Scientist: The target is a DUF6247 family protein from Streptomyces phaeochromogenes. Its site is mostly helical, with acidic, aromatic and aliphatic patches, and the binder is a nanobody.

Target sequence: MVAHAAELDPVVPPMPERTPKALREAIAEHTPKLLPDFDEHWKWAIADTFDLGPVPAFVAFWWGEYAIARDSELDAHVHDLEHRAAESTETAEAKALLEEASKIRYRVRELEPGE

Starting nanobody: QVQLVESGGGPVEAGGSLRLSCAASGRTFNIYAMAWFRQAPGKEREFLSVLLRSGVATSIADSVKGRFTMSRDPAKITVYLQMNGLKPEDTAVYYCAAESWDTVLGLFEESAYGDWGQGTQVTVSS

Co-folded model of the target and the binder:
């Protein structure tokens, strides 16, 4: 039994290498709920078209989705912002909440492998 | 590639209701935000509502708040706009749009959306 404070903290797995394979492996291991949508999107956008052109955009998108989903506190925070926006009776508040969520989604796409 | 097709528009009396549908071919809505816009004669296109990837929908435009509700079916291939308490000023062409998968900001802006339907006309008579 380990009682070290750092080992008791929530562990956020690091970002994988920036490849479809490495990202899929990280998703399968740490955020398996994303895997069906990841695989369906790959099939539709790349596999069925036999077109590699969309791969960079595909990876950027799923990189961001994984970055949030792997971090339970961040995931809960983003979803709370979006939920509060849906419940808001004031347009300015709803827009501000969605903009904050979008800024987070933008920022996580800038994470590097290992972070 | 995605093709979006709106349906369910038409003439309606003031106070009435319509449900617009937007069918997407070849992919699921659960990986993109989906939005409804409208454009009244002589006006700029107006953002109405967005359904986020999470399944959370908002009706952000003040002119429609509380009257319009966005949703999707359980199969995630059709997105709806339920319009209640319709008014003559709701007369417009209504557009369904799907988020560009490389865009993360500006979900209220036309530029966030890469795929658009052809539009469906709603005409509200007094």
């Amino acid at each position: 039994m380990v009682a070290h404070a750092a080992e008791l903290d929530p562990v956020v797995p690091p970002m994988p290498e920036r490849t479809p394979k490495a990202l899929r492996e990280a998703i399968a291991e740490h955020t398996p709920k994303l895997l069906p949508d990841f695989d369906e999107h790959w099939k539709w956008a790349i596999a069925d078209t036999f077109d590699l052109g969309p791969v960079p955009a595909f990876v950027a998108f799923w990189w961001g989705e994984y970055a949030i989903a792997r971090d339970s506190e961040l995931d809960a925070h983003v979803h709370d912002l979006e939920h509060r926006a849906a419940e808001s009776t004031e347009t300015a508040e709803a827009k501000a909440l969605l903009e904050e969520a979008s800024k987070i989604r933008y920022r996580v796409r800038e994470l590097e492998p290992g972070e | 590639q995605v093709q979006l097709v709106e349906s369910g528009g038409g003439p309606v009396e003031a106070g009435g209701s319509l449900r617009l549908s937007c069918a997407a071919s070849g992919r699921t809505f659960n990986i993109y935000a989906m939005a409804w816009f409208r454009q009244a004669p002589g006006k700029e296109r107006e953002f109405l509502s967005v359904l986020l990837r999470s399944g959370v929908a908002t009706s952000i435009a003040d002119s429609v708040k509380g009257r319009f509700t966005m949703s999707r079916d359980p199969a995630k291939i059709t997105v709806y706009l339920q319009m209640n308490g319709l008014k003559p000023e709701d007369t417009a062409v209504y557009y369904c749009a799907a988020e560009s998968w490389d865009t993360v900001l500006g979900l209220f802006e036309e530029s966030a959306y890469g795929d658009w339907g052809q539009g469906t006309q709603v005409t509200v008579s007094s």

Colleague: Every structure and binding effect we discuss is predicted, not measured. Numbering runs sequentially along each chain, without an antibody scheme.

Scientist: The starting nanobody is our working design. What does T28D in CDR1 do?

Colleague: It is predicted to weaken binding. Thr28 only grazes the target's Glu40, while aspartate puts a negative charge near both Asp37 and Glu40, which probably repel it.

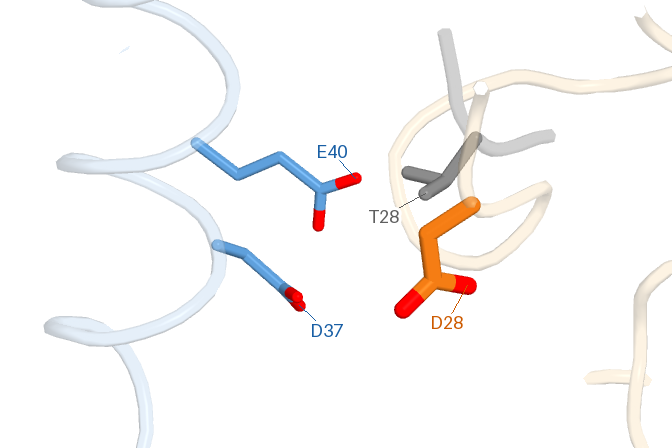
T28D beside target Asp37 and Glu40, with the old side chain gray, the new one orange and target residues blue. These views use one predicted model apiece and draw its polar contacts as dashes; the text counts only contacts that most of the models share.

Scientist: And N30R with A33Y, in the same loop?

Colleague: That pair is expected to hurt badly. Asn30's hydrogen bond to target Asp37 becomes a salt bridge, and position 33 has no stable contact either way. These contacts don't explain the loss.

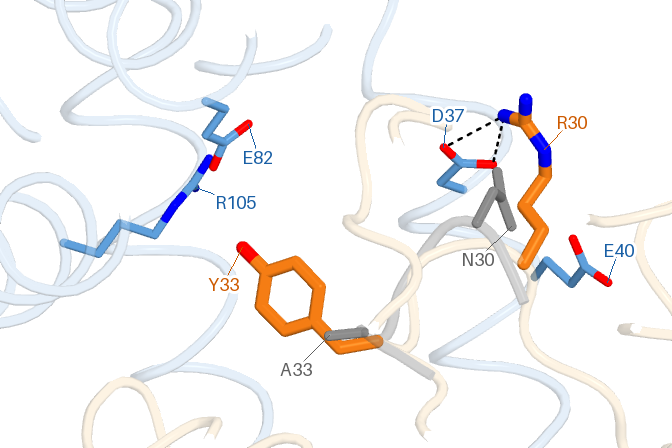
N30R and A33Y with target Asp37, Glu40, Glu82 and Arg105.

Scientist: What about L107G in CDR3?

Colleague: The variant is predicted to bind far worse. Leu107 only brushes target Ser102, yet with glycine the nanobody cannot be placed reliably. Leucine may support the loop's shape, which flexible glycine would loosen.

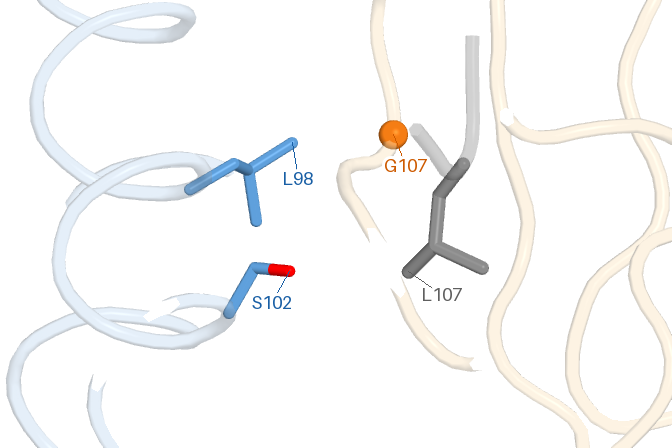
L107G with target Leu98 and Ser102.

Scientist: How does R27F in CDR1 fare with S54L in CDR2?

Colleague: Predicted binding weakens sharply. Originally Arg27 rests against target Trp44, and Ser54 lies at the edge of target His79 and Glu82. The variant's placement is uncertain, so I can't blame either replacement.

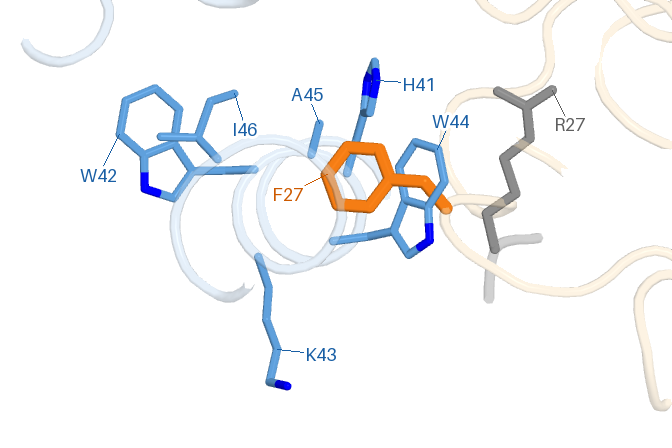
R27F, overlaid on the earlier design's pose, near target His41, Trp44 and Ala45.

Scientist: And S54T alone?

Colleague: It is expected to hurt greatly. Serine's light contact with target His79 and Glu82 gives way to an unreliable binding pose. Threonine adds just a methyl group, suggesting little tolerance for bulk or branching here.

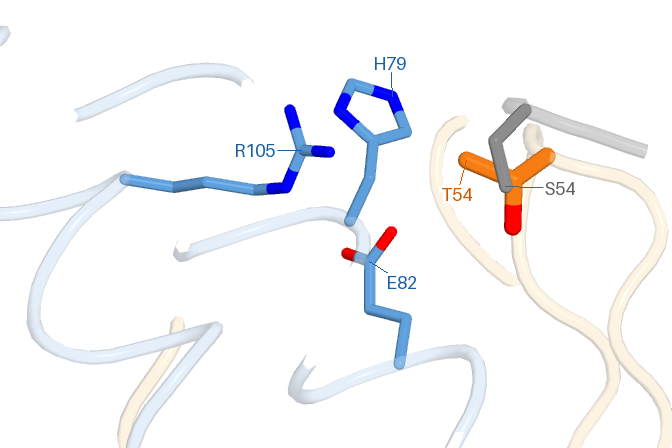
S54T with target His79, Glu82 and Arg105.

Scientist: What happens with N30S in CDR1 plus E99Y in CDR3?

Colleague: Together they are predicted to strengthen binding, and this becomes the working design. Position 30 loses its hydrogen bond to target Asp37, and neither new residue holds a steady contact. Among other shifts, binder Tyr32 and Val56 gain contacts with target Arg105 and Glu82. Removing a negative charge might suit this acidic target, but neither replacement is isolated.

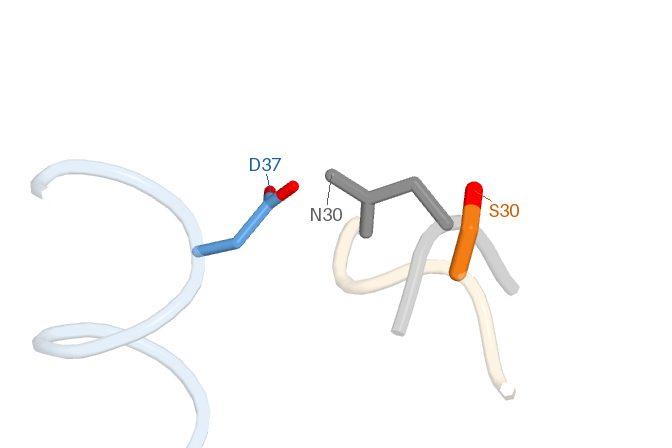
N30S with target Asp37.

Scientist: From there, what about T28A with S54V?

Colleague: That variant is predicted to bind much worse. In the working design, Thr28 hydrogen-bonds to target Glu40 and Ser54 to target Glu82. Alanine and valine lack hydroxyls and make only glancing contacts. Lost hydrogen bonds or branching at 54 could contribute.

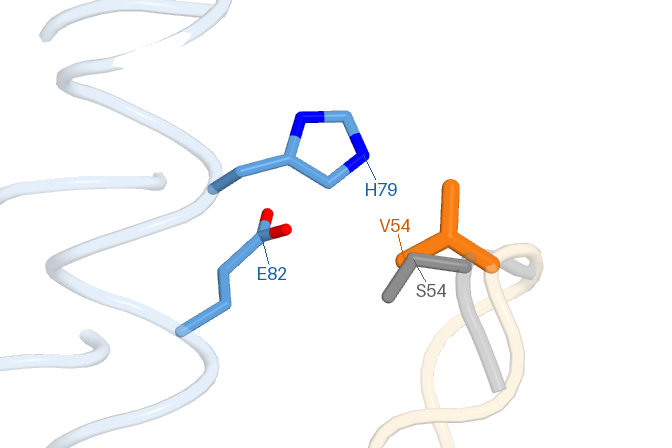
S54V with target His79 and Glu82.

Scientist: And T58V in CDR2 with T103S in CDR3?

Colleague: They are expected to help, and both join the working design. Thr58 hydrogen-bonds to target Ala85's backbone, whereas valine nestles against Ala85, Ala86 and Leu98, a nonpolar patch that plausibly suits it. Position 103 goes from skimming target Arg109 to a backbone hydrogen bond with target Tyr106. Either could supply the gain.

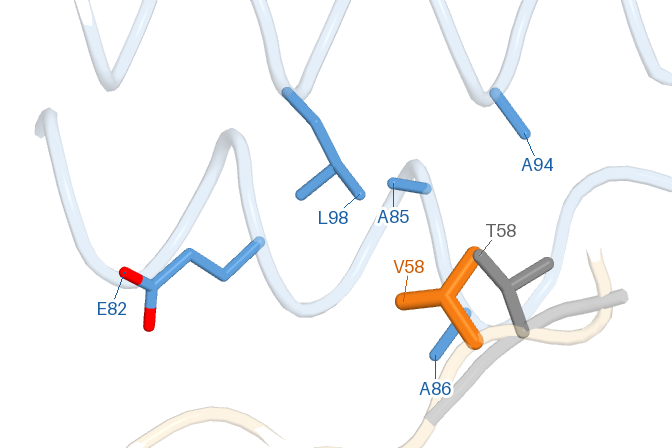
T58V with target Ala85, Ala86, Ala94 and Leu98.

Scientist: What do R53I in CDR2 and L107E in CDR3 do?

Colleague: They are predicted to weaken binding severely. Arg53 forms salt bridges with target Asp37 and Glu65, and Leu107 now leans on target Leu98. The variant has no dependable pose, perhaps because it removes those bridges and puts charge against a hydrophobic surface.

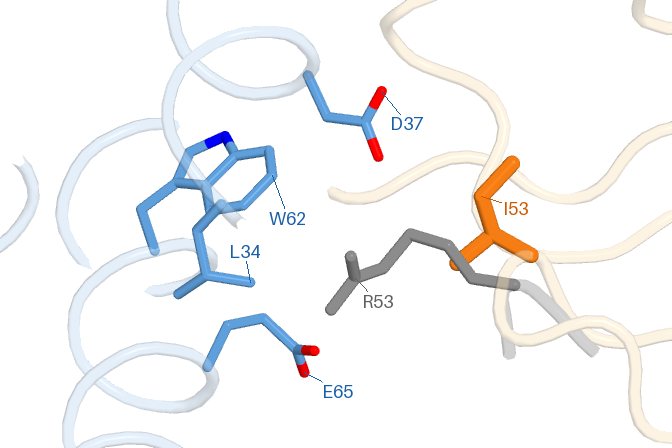
R53I, overlaid on the earlier design's pose, with target Asp37, Trp62 and Glu65.

Scientist: How about R27F with W101S in CDR3?

Colleague: Worse binding is predicted. Phenylalanine keeps position 27's contact with target Trp44. Trp101, however, spans target His41, Trp44, Pro54, Ala57 and Phe58, while serine offers only a backbone hydrogen bond to target Arg109. Losing that broad packing is the likelier cause.

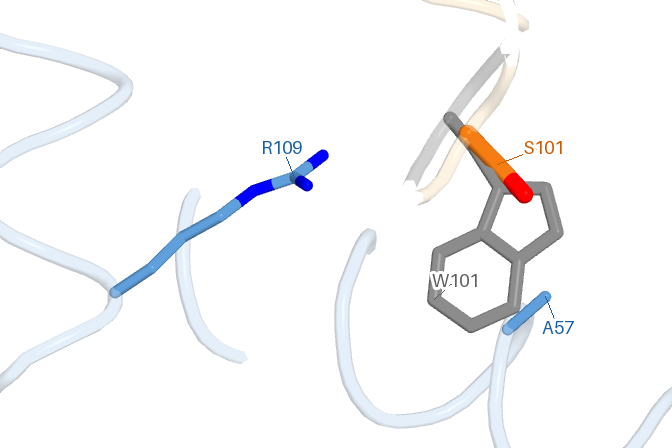
W101S with target Ala57 and Arg109, the old binder overlaid on the new pose.

Scientist: And L52I in CDR2?

Colleague: This replacement is expected to hurt a great deal. Both isomers sit against target Glu82, so the local contact doesn't explain it. Binder Ile31 loses target His41 and Trp44, hinting that branching nearer the backbone shifts the wider fit.

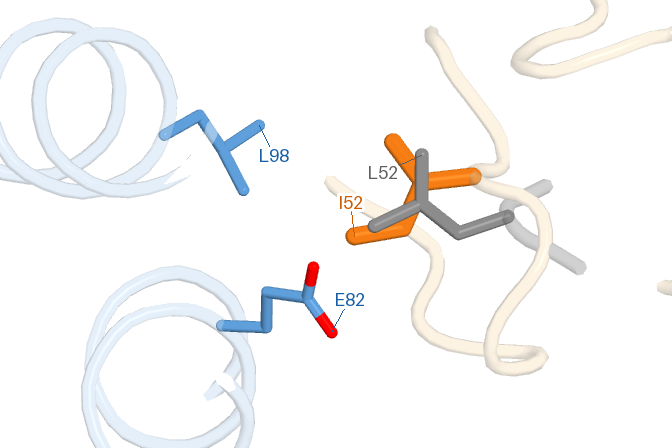
L52I with target Glu82 and Leu98.

Scientist: What about S30F with S54G?

Colleague: Predicted binding is about unchanged, so the working design stays. In it, Ser30 now hydrogen-bonds to target Asp37 and Ser54 to target Glu82. Neither new residue keeps a contact, suggesting those bonds are dispensable.

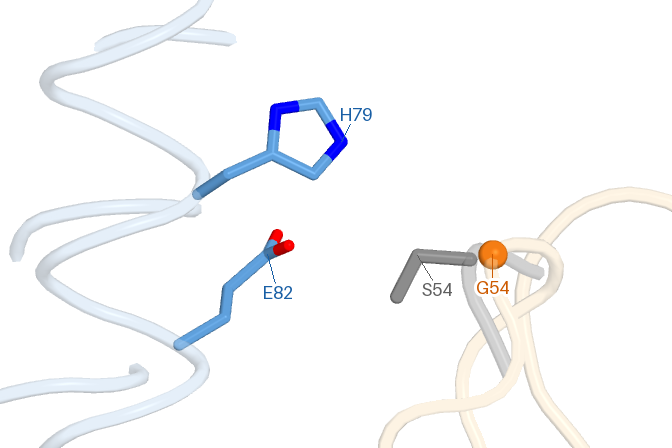
S54G with target His79 and Glu82.

Scientist: Suppose S30N and V58T restore two starting residues?

Colleague: The variant is predicted to bind far worse. Asn30 lies against target Asp37 and Trp62 in place of serine's hydrogen bond. Thr58 only skims the nonpolar patch that valine covers, and binder Ile31 again loses target His41 and Trp44. Looser packing may be responsible.

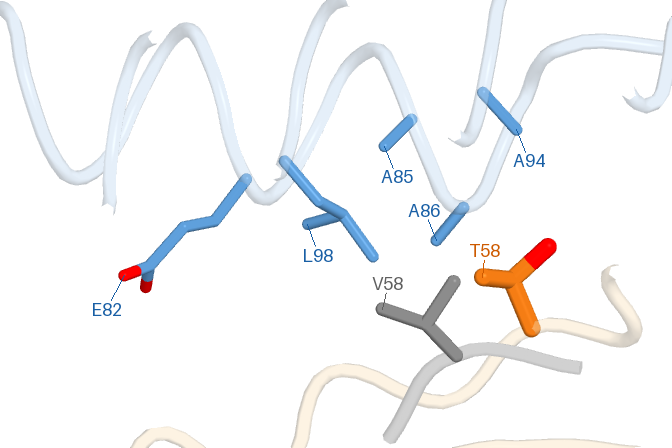
V58T with target Ala85, Ala86, Ala94 and Leu98.

Scientist: What does A33R in CDR1 do?

Colleague: It is predicted to strengthen binding and enters the working design. Alanine has no lasting contact, while arginine just reaches target Ser102 and Tyr106. Binder Arg53 also no longer sits near target Arg105, possibly easing repulsion, though binder Ser54 and Val56 lose their hold on target Glu82. The contacts explain this only partly.

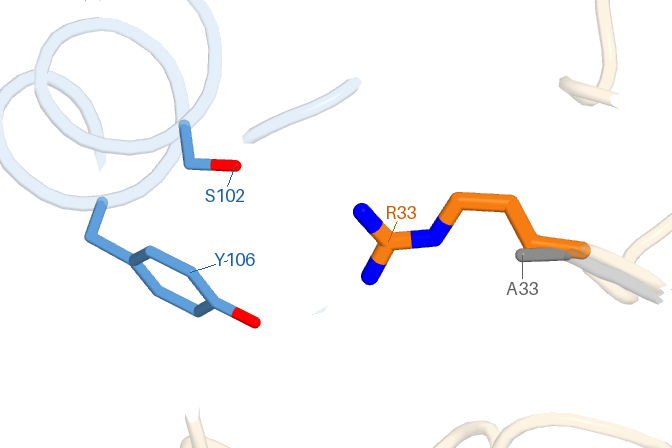
A33R with target Ser102 and Tyr106.

Scientist: And R27K with I31W, both in CDR1?

Colleague: Those are expected to hurt. Lysine preserves the contact with target Trp44. Tryptophan keeps most of Ile31's partners but exchanges target Trp62 for Glu40, and binder Tyr99 and Ser103 lose hydrogen bonds to target Tyr106. The larger ring may displace CDR3.

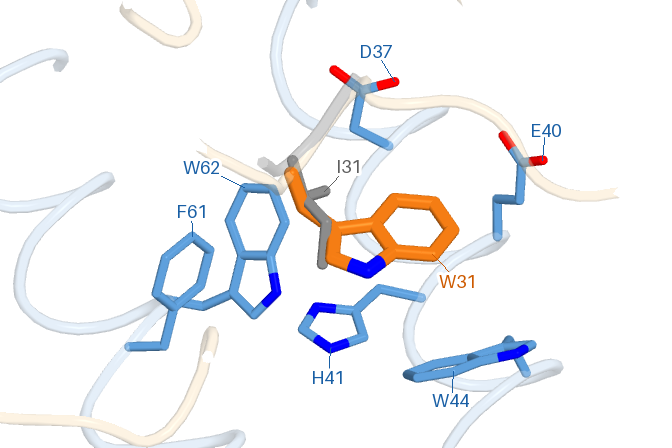
I31W with target Glu40, His41, Trp44, Phe61 and Trp62.

Scientist: What about S30N alone?

Colleague: It is predicted to make little difference and isn't carried forward. Asparagine keeps serine's hydrogen bond to target Asp37 and adds one to Glu40. That tolerance points to V58T as the likelier problem in the earlier pair, although the background differs.

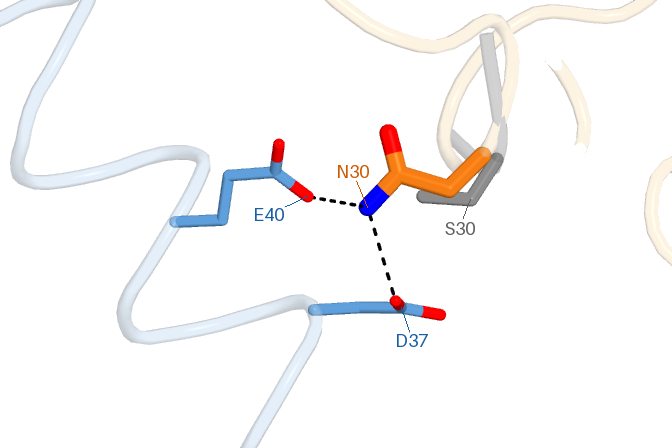
S30N with target Asp37 and Glu40.

Scientist: How does Y32D in CDR1 fare with S54E?

Colleague: Much weaker binding is predicted. Tyr32 lies against target Trp44, and aspartate loses that contact. Glu54 hydrogen-bonds to target His79, which serine only brushes. Lost aromatic packing, bulk at 54 or added negative charge could outweigh that bond.

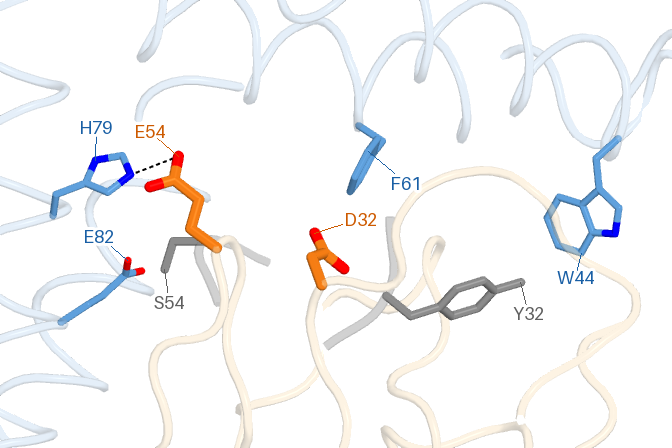
Y32D and S54E with target Trp44, Phe61, His79 and Glu82.

Scientist: Which design comes out best overall?

Colleague: The one carrying N30S, A33R, T58V, E99Y and T103S. It is predicted to bind far better than the start, with a confidently modelled interface.

Final sequence: QVQLVESGGGPVEAGGSLRLSCAASGRTFSIYRMAWFRQAPGKEREFLSVLLRSGVAVSIADSVKGRFTMSRDPAKITVYLQMNGLKPEDTAVYYCAAYSWDSVLGLFEESAYGDWGQGTQVTVSS

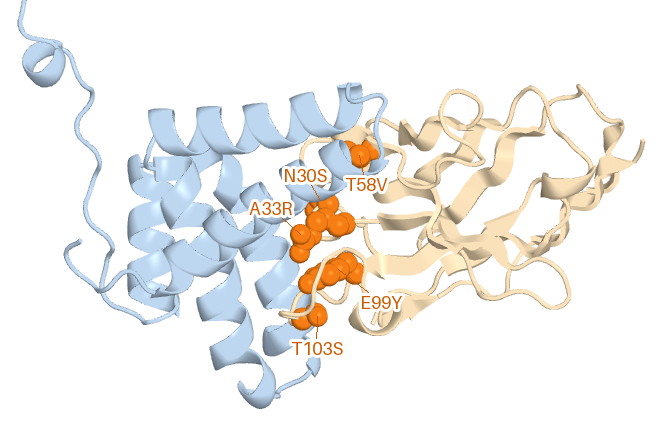
The final complex, with the target pale blue, the binder pale orange and side chains that differ from the start as orange spheres.

Scientist: So what does this target want from a binder?

Colleague: The predictions favor covering two hydrophobic patches. Binder Ile31, Tyr32 and Trp101 supply aliphatic and aromatic surface around target Trp44, while binder Val58, Leu107 and Phe108 surround target Leu98. They also favor a positive Arg53 facing target Asp37 and Glu65, a hydrogen-bonding Thr28, and arginine at binder position 33, with binder Tyr99 and Ser103 bonding to target Tyr106. Several of these preferences rest only on paired replacements or modelled contacts.

Binder position 30 accepts serine or asparagine, but 52 prefers leucine to isoleucine, and 54 appears to need a small residue. The predictions disfavor negative charge beside the target's acidic residues, stripping the large side chains from binder positions 101 or 107, and trading hydrophobic packing for a lone hydrogen bond.